# Mutating a nanobody against a Patescibacteria transcriptional repressor

The starting nanobody covers a short strand and nearby loops on a transcriptional repressor from a Patescibacteria bacterium. All structures and outcomes here are computed, with each effect judged by comparing modelled interfaces rather than by experiment.

Target: MHDEPLDAAYYQDLLREHELSVTPFRVKLLKLLAKLSVPLSVQNIAAKFDEAVDKVTLYRNLEAFEHAGLVCRMYFNGQEALYEQRFTDHHHHHLICTNCGRIEDVAGCSIETPRTGSGFKINHHHLEFYGLCHECQLKKQGII

Starting nanobody: EVQLVESGGGLVQAGGSLRLSCVASGITVSKHQLAWYRQPPGNERDWVATIKGDLTVYADSVKGRFTVSRDNAKNTLYLQMNSLEPEDTATYYCWDYDSKIWGQGTLVTVSS

A model of the two together, with the target as the first chain:
């Protein structure tokens, strides 16, 4: 079974939570992104749809999702942007405060995947950073 | 109005187990980042564990002994505490990072 809920209500709530308009296309795009195990370009995401998809429309929705924190934009070898979802725990980059336990998603994420000379197919990754959140830094400095 | 109500605290012998509950209202626990904190007598509140979605993280002092979980149908956060030690004695609080609301706390006393 999936690592997340399968029904449309989950994705509709996810869009509302991030203050995005709920549309059938956005729900379908989120469902598709949740199934992907690797970052993909706009072209390769478009190819996963059964019917032809306007690439400009797809790009604009991916850009809206990136701004809202639902996807991470990354670059492989400095080439075309690749997109990976950030709304399941198995594919998130996380900042973890060691003092207060706050977990934050990596904002404005641009990630280059490792270059491989062996032809290794990268399926997924986890990236967690540990440190102090901004609020805990201010408390330590006596500012708040 | 957001409200968090802890329960399940009490007196337990060292090596024992206890499960704390935090019942939430005004929020949906599955959609919020929530934590357990504890305040030992005469000390400040210390972070214990955080849950966000399916991700859980723990303070080093409780790793392997404590487990945070939730029941979405009951809108309740849990802390399962095993292998309790006297230094686990504290008032335990539920914290919601999103609404910035504390619960009232539940006292856990671990006797040697």
């Amino acid at each position: 079974m999936h690592d997340e809920p399968l029904d449309a209500a989950y994705y509709q709530d996810l869009l509302r939570e991030h203050e995005l308009s709920v549309t059938p296309f956005r729900v379908k795009l989120l469902k598709l992104l949740a199934k992907l195990s690797v970052p993909l370009s706009v072209q390769n995401i478009a190819a996963k749809f059964d019917e032809a998809v306007d690439k400009v429309t797809l790009y604009r929705n991916l850009e809206a999702f990136e701004h809202a924190g639902l996807v991470c934009r990354m670059y492989f070898n400095g080439q075309e942007a690749l997109y990976e979802q950030r709304f399941t725990d198995h594919h998130h980059h996380h900042l973890i405060c060691t003092n207060c336990g706050r977990i934050e998603d990596v904002a404005g994420c641009s990630i280059e995947t490792p270059r491989t000379g062996s032809g290794f197919k990268i399926n997924h990754h986890h990236l967690e950073f540990y440190g102090l959140c901004h609020e805990c830094q201010l408390k330590k400095q006596g500012i708040i | 109005e957001v409200q968090l109500v802890e329960s399940g605290g009490g007196l337990v012998q060292a090596g024992g187990s206890l499960r704390l509950s935090c019942v939430a209202s005004g929020i949906t626990v599955s959609k919020h980042q929530l934590a357990w904190y504890r305040q030992p007598p005469g000390n400040e509140r210390d972070w214990v564990a955080t849950i966000k979605g399916d991700l859980t993280v723990y303070a080093d002092s409780v790793k392997g002994r404590f487990t945070v979980s939730r029941d979405n149908a009951k809108n309740t956060l849990y802390l399962q505490m095993n292998s309790l030690e006297p230094e686990d004695t504290a008032t335990y609080y539920c914290w919601d990072y999103d609404s910035k609301i504390w619960g009232q706390g539940t006292l856990v006393t671990v006797s040697s």

Numbering runs sequentially along each chain, not by an antibody scheme. Each mutant is built on and compared with the working design, the best so far.

## K31L and T56I

What happens when leucine replaces Lys31 in the binder's CDR1 and isoleucine replaces Thr56 in CDR2?

Prediction: The pair is predicted to boost binding, and this becomes the working design. Lys31 only grazes target Glu17, whereas Leu31 packs on Leu36 of a target helix. Ile56 brushes target Phe76 and Asn77, where threonine has no lasting contact. The nanobody also shifts, bringing its Ser30 to target Lys48 and its Asp54 to target Pro39 and Leu40. Either mutation could be responsible.

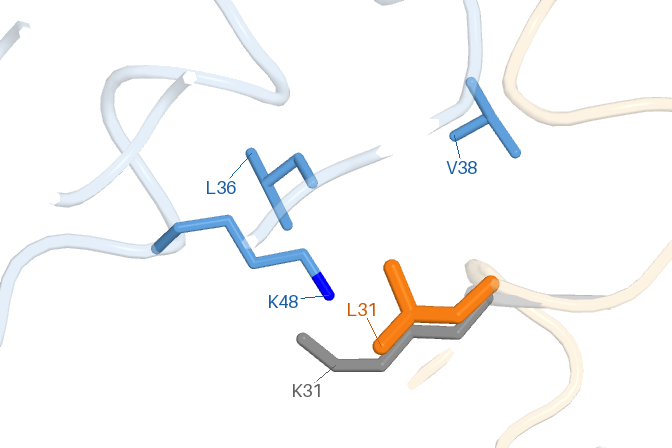
K31L near target Leu36, Val38 and Lys48, with the old binder overlaid on the new pose (old side chain gray, new orange, target residues blue). Dashes in these pictures mark polar contacts in a single prediction; the description keeps to bonds found in a majority of the models.

## S30F and K52W

How do aromatic rings fare at binder positions 30 and 52?

Prediction: This mutant is a better predicted binder, and both mutations carry forward. Phe30 trades serine's hydrogen bond to target Lys48 for packing on Leu36, Leu40, Asn44 and Lys48. Trp52 gives up lysine's salt bridge to target Asp105, keeps Val38 and Ile103, and adds Pro39. Covering nonpolar surface plausibly outweighs the lost polar bonds.

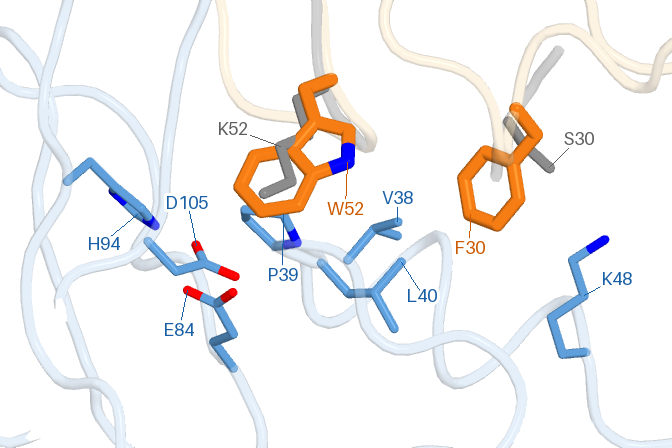
S30F and K52W amid target Val38, Pro39, Leu40, Lys48 and Asp105.

## D54H and L55D

What follows from putting histidine at 54 and aspartate at 55 in CDR2?

Prediction: Binding is predicted to be greatly impaired, so both are dropped. In the working design, binder Asp54 hydrogen-bonds to target Ser41 and Asn44, and binder Leu55 rests on target Pro39, Phe76, Leu82 and Ile103. A charge may suit that oily patch badly, but the mutant has no reliable pose to inspect.

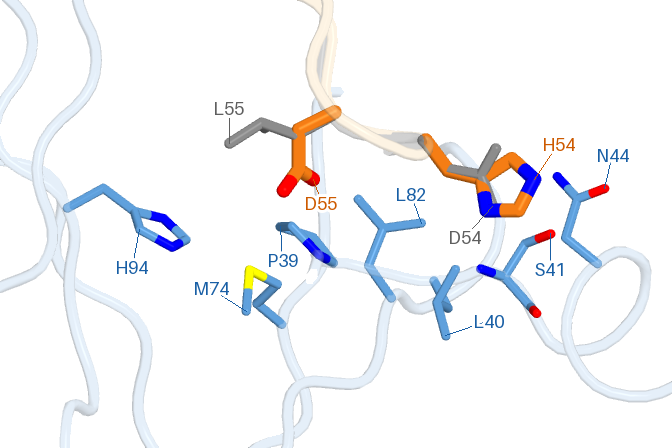
D54H and L55D, overlaid on the earlier pose, near target Pro39, Ser41, Asn44 and Leu82.

## L55H and Y97W

What does histidine at 55 do alongside tryptophan at 97 in CDR3?

Prediction: The predicted effect is strongly negative, and neither is kept. His55 leaves target Pro39, Phe76 and Leu82 and hydrogen-bonds to His94 and Glu128. Trp97 still packs on target Cys100 and Arg102 but loses tyrosine's hydrogen bonds to the Cys100 and Gly101 backbone. Either loss could matter.

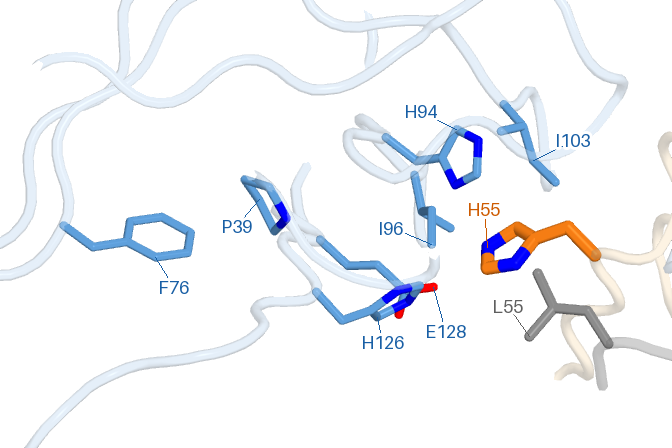
L55H among target Pro39, Phe76, His94 and Glu128.

## L31E and Y97D

How does the binder respond to acidic residues in CDR1 and CDR3?

Prediction: They are expected to reduce affinity sharply and are discarded. Glu31 packs on target Leu36, as leucine does. Asp97 forms a salt bridge with target Arg102 but forfeits tyrosine's packing and backbone hydrogen bonds, while binder Lys100 ends up near that arginine's like charge. The new bridge apparently cannot offset these changes.

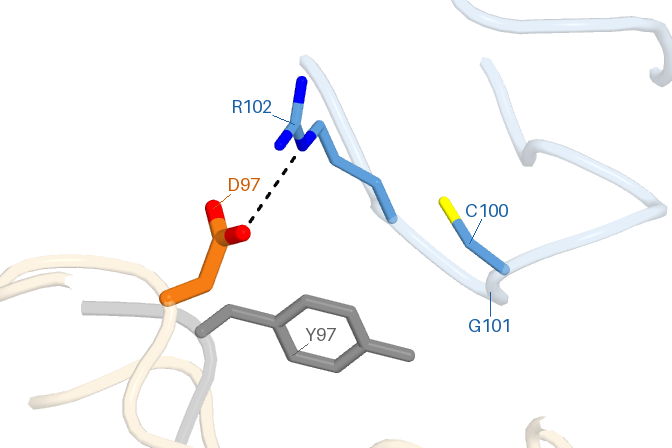
Y97D beside target Cys100, Gly101 and Arg102.

## L55F and Y97I

What if the binder carries a ring at 55 and a branched chain at 97?

Prediction: The result is a far poorer predicted binder, and the working design stands. Isoleucine lacks the hydroxyl that Tyr97 can offer the target backbone, and phenylalanine may be too bulky for Leu55's place by target Pro39 and Phe76. With no dependable pose, these remain guesses.

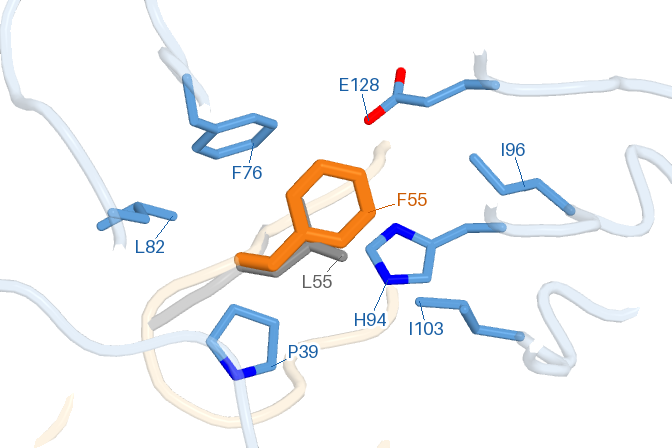
L55F with target Pro39, Phe76, Leu82 and Ile103.

## T28I and L55I

What comes of placing isoleucine in both CDR1 and CDR2?

Prediction: The mutations are predicted to diminish binding and are set aside. Binder residue 28 makes no stable contact either way. Ile55 keeps target Pro39 and Phe76 but loses Leu82 and Ile103, perhaps because it branches closer to the backbone than leucine does.

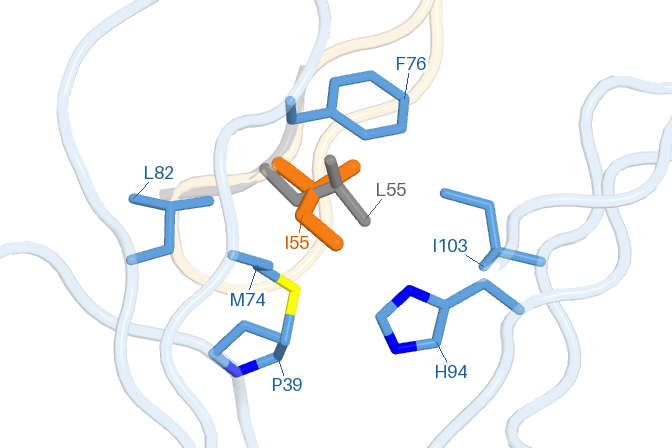
L55I near target Pro39, Phe76, Leu82 and Ile103.

## F30M and D54E

How do a flexible methionine at 30 and a longer acid at 54 fare?

Prediction: A large drop in affinity is expected, so neither stays. Met30 keeps phenylalanine's contacts except target Leu36. Glu54 retains the backbone bond to target Pro39 and a hydrogen bond to Asn44, but loses aspartate's bonds to Ser41. The longer acid may fit this loop poorly, though methionine could share the blame.

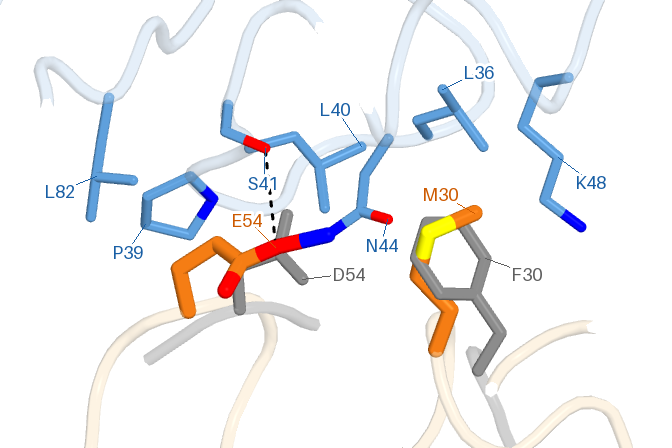
F30M and D54E with target Leu36, Pro39, Ser41, Asn44 and Lys48.

## V29S

What is the effect of serine in place of the binder's CDR1 Val29?

Prediction: V29S is predicted to improve binding and joins the working design. The contacts do not explain why. Neither residue steadily touches the target, and binder Phe30, Leu55 and Tyr97 lose their links to target Leu36, Ile103 and the Gly101 backbone, respectively. An indirect effect on CDR1's shape is possible.

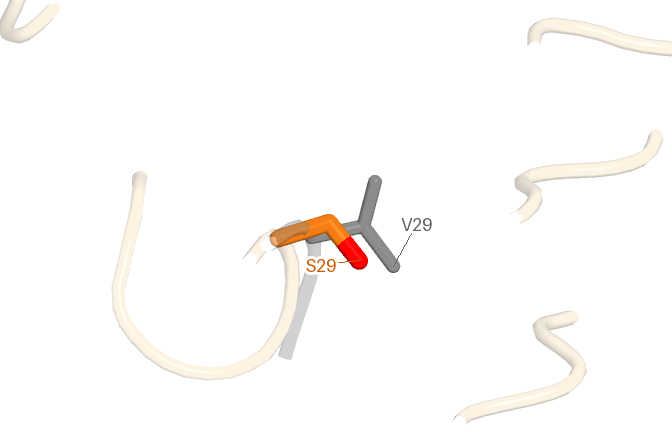
V29S, with no target residue close enough to draw.

## Y97V

What happens when valine replaces the binder's CDR3 tyrosine?

Prediction: This mutation is predicted to impair binding severely and is dropped. Tyr97 hydrogen-bonds to the backbone of target Cys100 and packs along Cys100, Gly101 and Arg102, while Val97 makes no persistent contact. Since tryptophan and aspartate also lose the backbone bonding, tyrosine's combination of reach, ring and hydroxyl seems to matter.

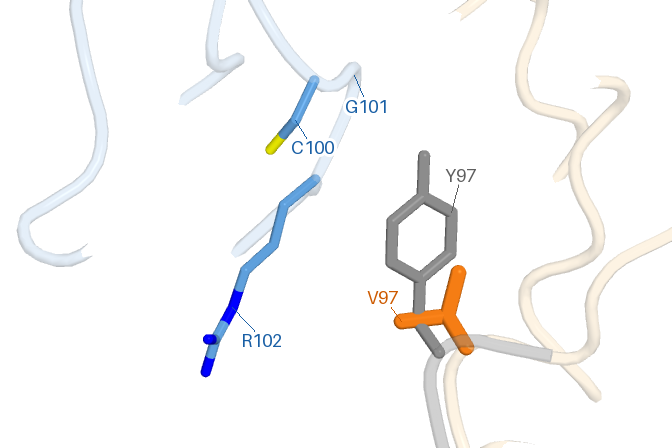
Y97V next to target Cys100, Gly101 and Arg102.

## W52K

What does returning binder position 52 to lysine do?

Prediction: The predicted effect is large and negative, so Trp52 stays. Lysine touches the same target residues, Val38, Pro39 and Ile103, and restores the salt bridge to Asp105, but binder Tyr37 and Tyr97 stop packing on target Cys100. A broad, rigid ring probably seats the binder better than a flexible, charged chain.

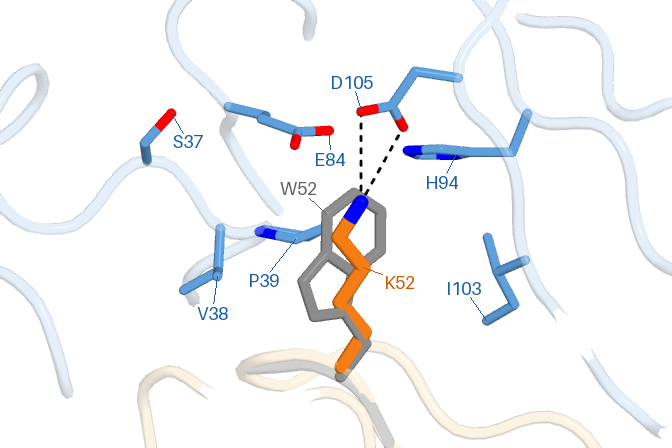
W52K with target Val38, Pro39, Ile103 and Asp105.

## D54Y and L55F

How do neighbouring aromatic residues in CDR2 affect the binder?

Prediction: They make a much poorer predicted binder and are not retained. The pose shifts: Tyr54 leaves the target's Pro39–Asn44 stretch for Thr88 and Asp89, and Phe55 moves to target His94, Ile96, Ile103 and Glu128. Binder Phe30 and Leu31 lose their helix contacts, which suggests the rings do not fit the earlier arrangement.

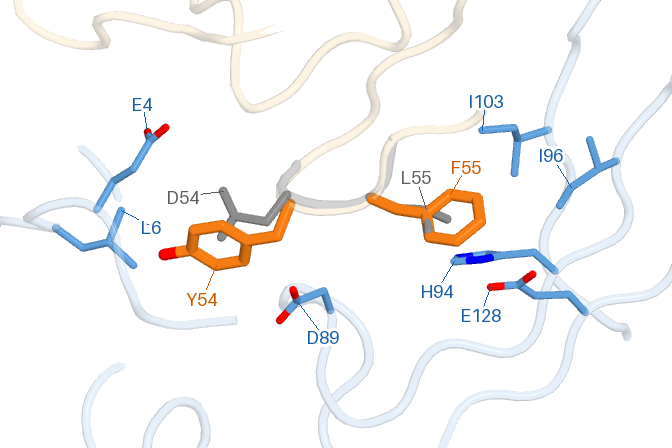
D54Y and L55F near target Asp89, His94, Ile96 and Glu128, with the old binder overlaid on the new pose.

## D54T and V57I

What about threonine at 54 together with isoleucine at 57 in CDR2?

Prediction: The pair is expected to reduce affinity greatly, leaving the working design unchanged. Thr54 still bonds to the target backbone at Pro39 and Ser41 but loses aspartate's hydrogen bonds to the Ser41 and Asn44 side chains. Ile57 keeps target Phe76 and swaps Ile96 for Ile103. The thinner polar network is a plausible cause, though untested alone.

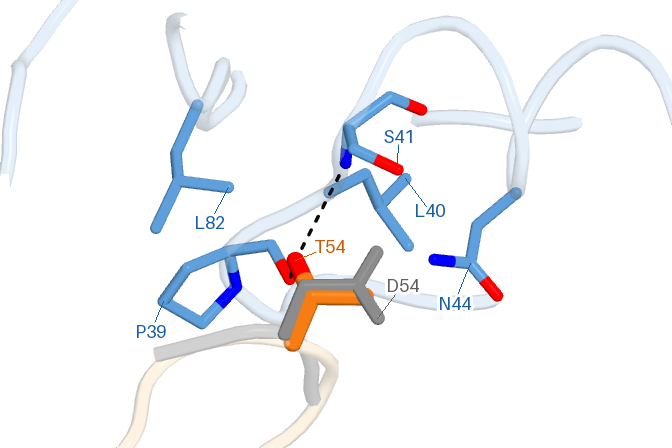
D54T beside target Pro39, Ser41 and Asn44.

## L55I

What does isoleucine at binder position 55 do by itself?

Prediction: It is predicted to diminish binding, so leucine remains. Ile55 again touches target Pro39 and Phe76 but misses Leu82. The two side chains are equal in size and similarly oily, so shape probably makes the difference.

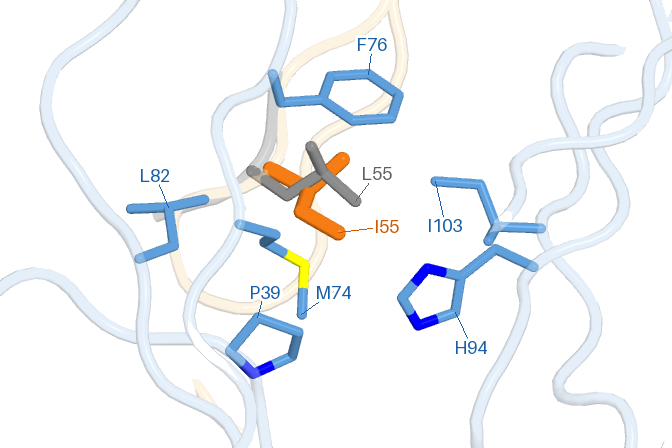
L55I amid target Pro39, Phe76 and Leu82.

## T50G and L55Y

How does CDR2 respond to glycine at 50 and tyrosine at 55?

Prediction: The predicted effect is heavily negative, and both are discarded. Glycine removes the side chain of Thr50, which hydrogen-bonds to the target's Gly101 backbone and packs on Ile103. Tyrosine may crowd leucine's site. No trustworthy pose emerges to separate these ideas.

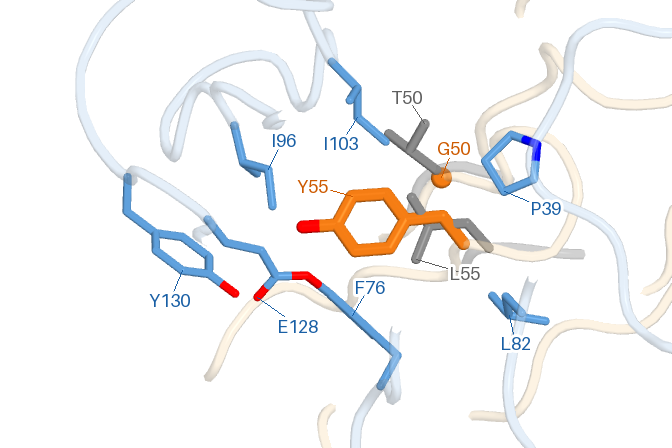
T50G and L55Y, overlaid on the earlier pose, near target Pro39, Phe76, Leu82 and Ile103.

## T50H

What happens with histidine at binder position 50?

Prediction: T50H is predicted to impair binding markedly and is not kept. His50 still packs on target Ile103 but loses the bond to the Gly101 backbone. Binder Gln33 stops packing on Ile103, and binder Phe30 leaves target Asn44 and Lys48. The position seems to need a compact hydrogen-bonding side chain.

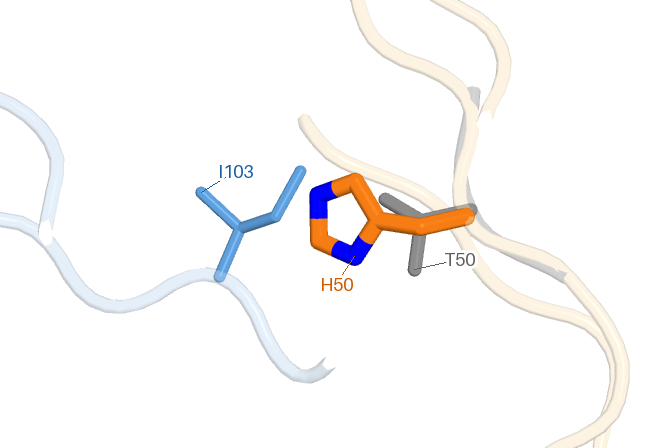
T50H beside target Ile103, with the old binder overlaid on the new pose.

## The resulting design

The best design carries V29S, S30F, K31L, K52W and T56I. It is a far better predicted binder than the starting nanobody, although confidence in its modelled interface is only moderate.

Final nanobody: EVQLVESGGGLVQAGGSLRLSCVASGITSFLHQLAWYRQPPGNERDWVATIWGDLIVYADSVKGRFTVSRDNAKNTLYLQMNSLEPEDTATYYCWDYDSKIWGQGTLVTVSS

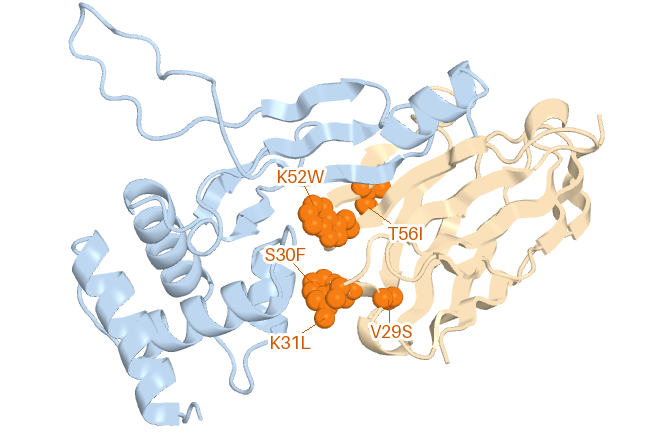
The final complex, with the target pale blue, the binder pale orange and side chains that differ from the start as orange spheres.

## What this target wants from a binder

Along the target's Cys100–Ile103 stretch, the predictions favor side chains that hydrogen-bond to its backbone. Binder Gln33, Tyr37, Thr50 and Tyr97 do this, with framework Trp47 packing alongside. Single mutations support the small Thr50 and the long, aromatic Tyr97.

On the nonpolar surface, they favor well-fitted hydrophobic residues: binder Trp52 on target Val38, Pro39 and Ile103, and binder Leu55 on target Pro39, Phe76 and Leu82. Binder Phe30 and Leu31 cover the nearby helices and Val57 meets target Phe76 and Ile96, though none is tested alone. Target Ser41 and Asn44 appear to prefer the short acid of binder Asp54, also judged only from paired mutations. Serine is favored over valine at binder position 29, for unclear reasons.

The predictions argue against trading the rings at binder positions 52 and 97 for salt bridges, enlarging Thr50, changing Asp54, or giving position 55 a ring, a charge or even isoleucine's different branching.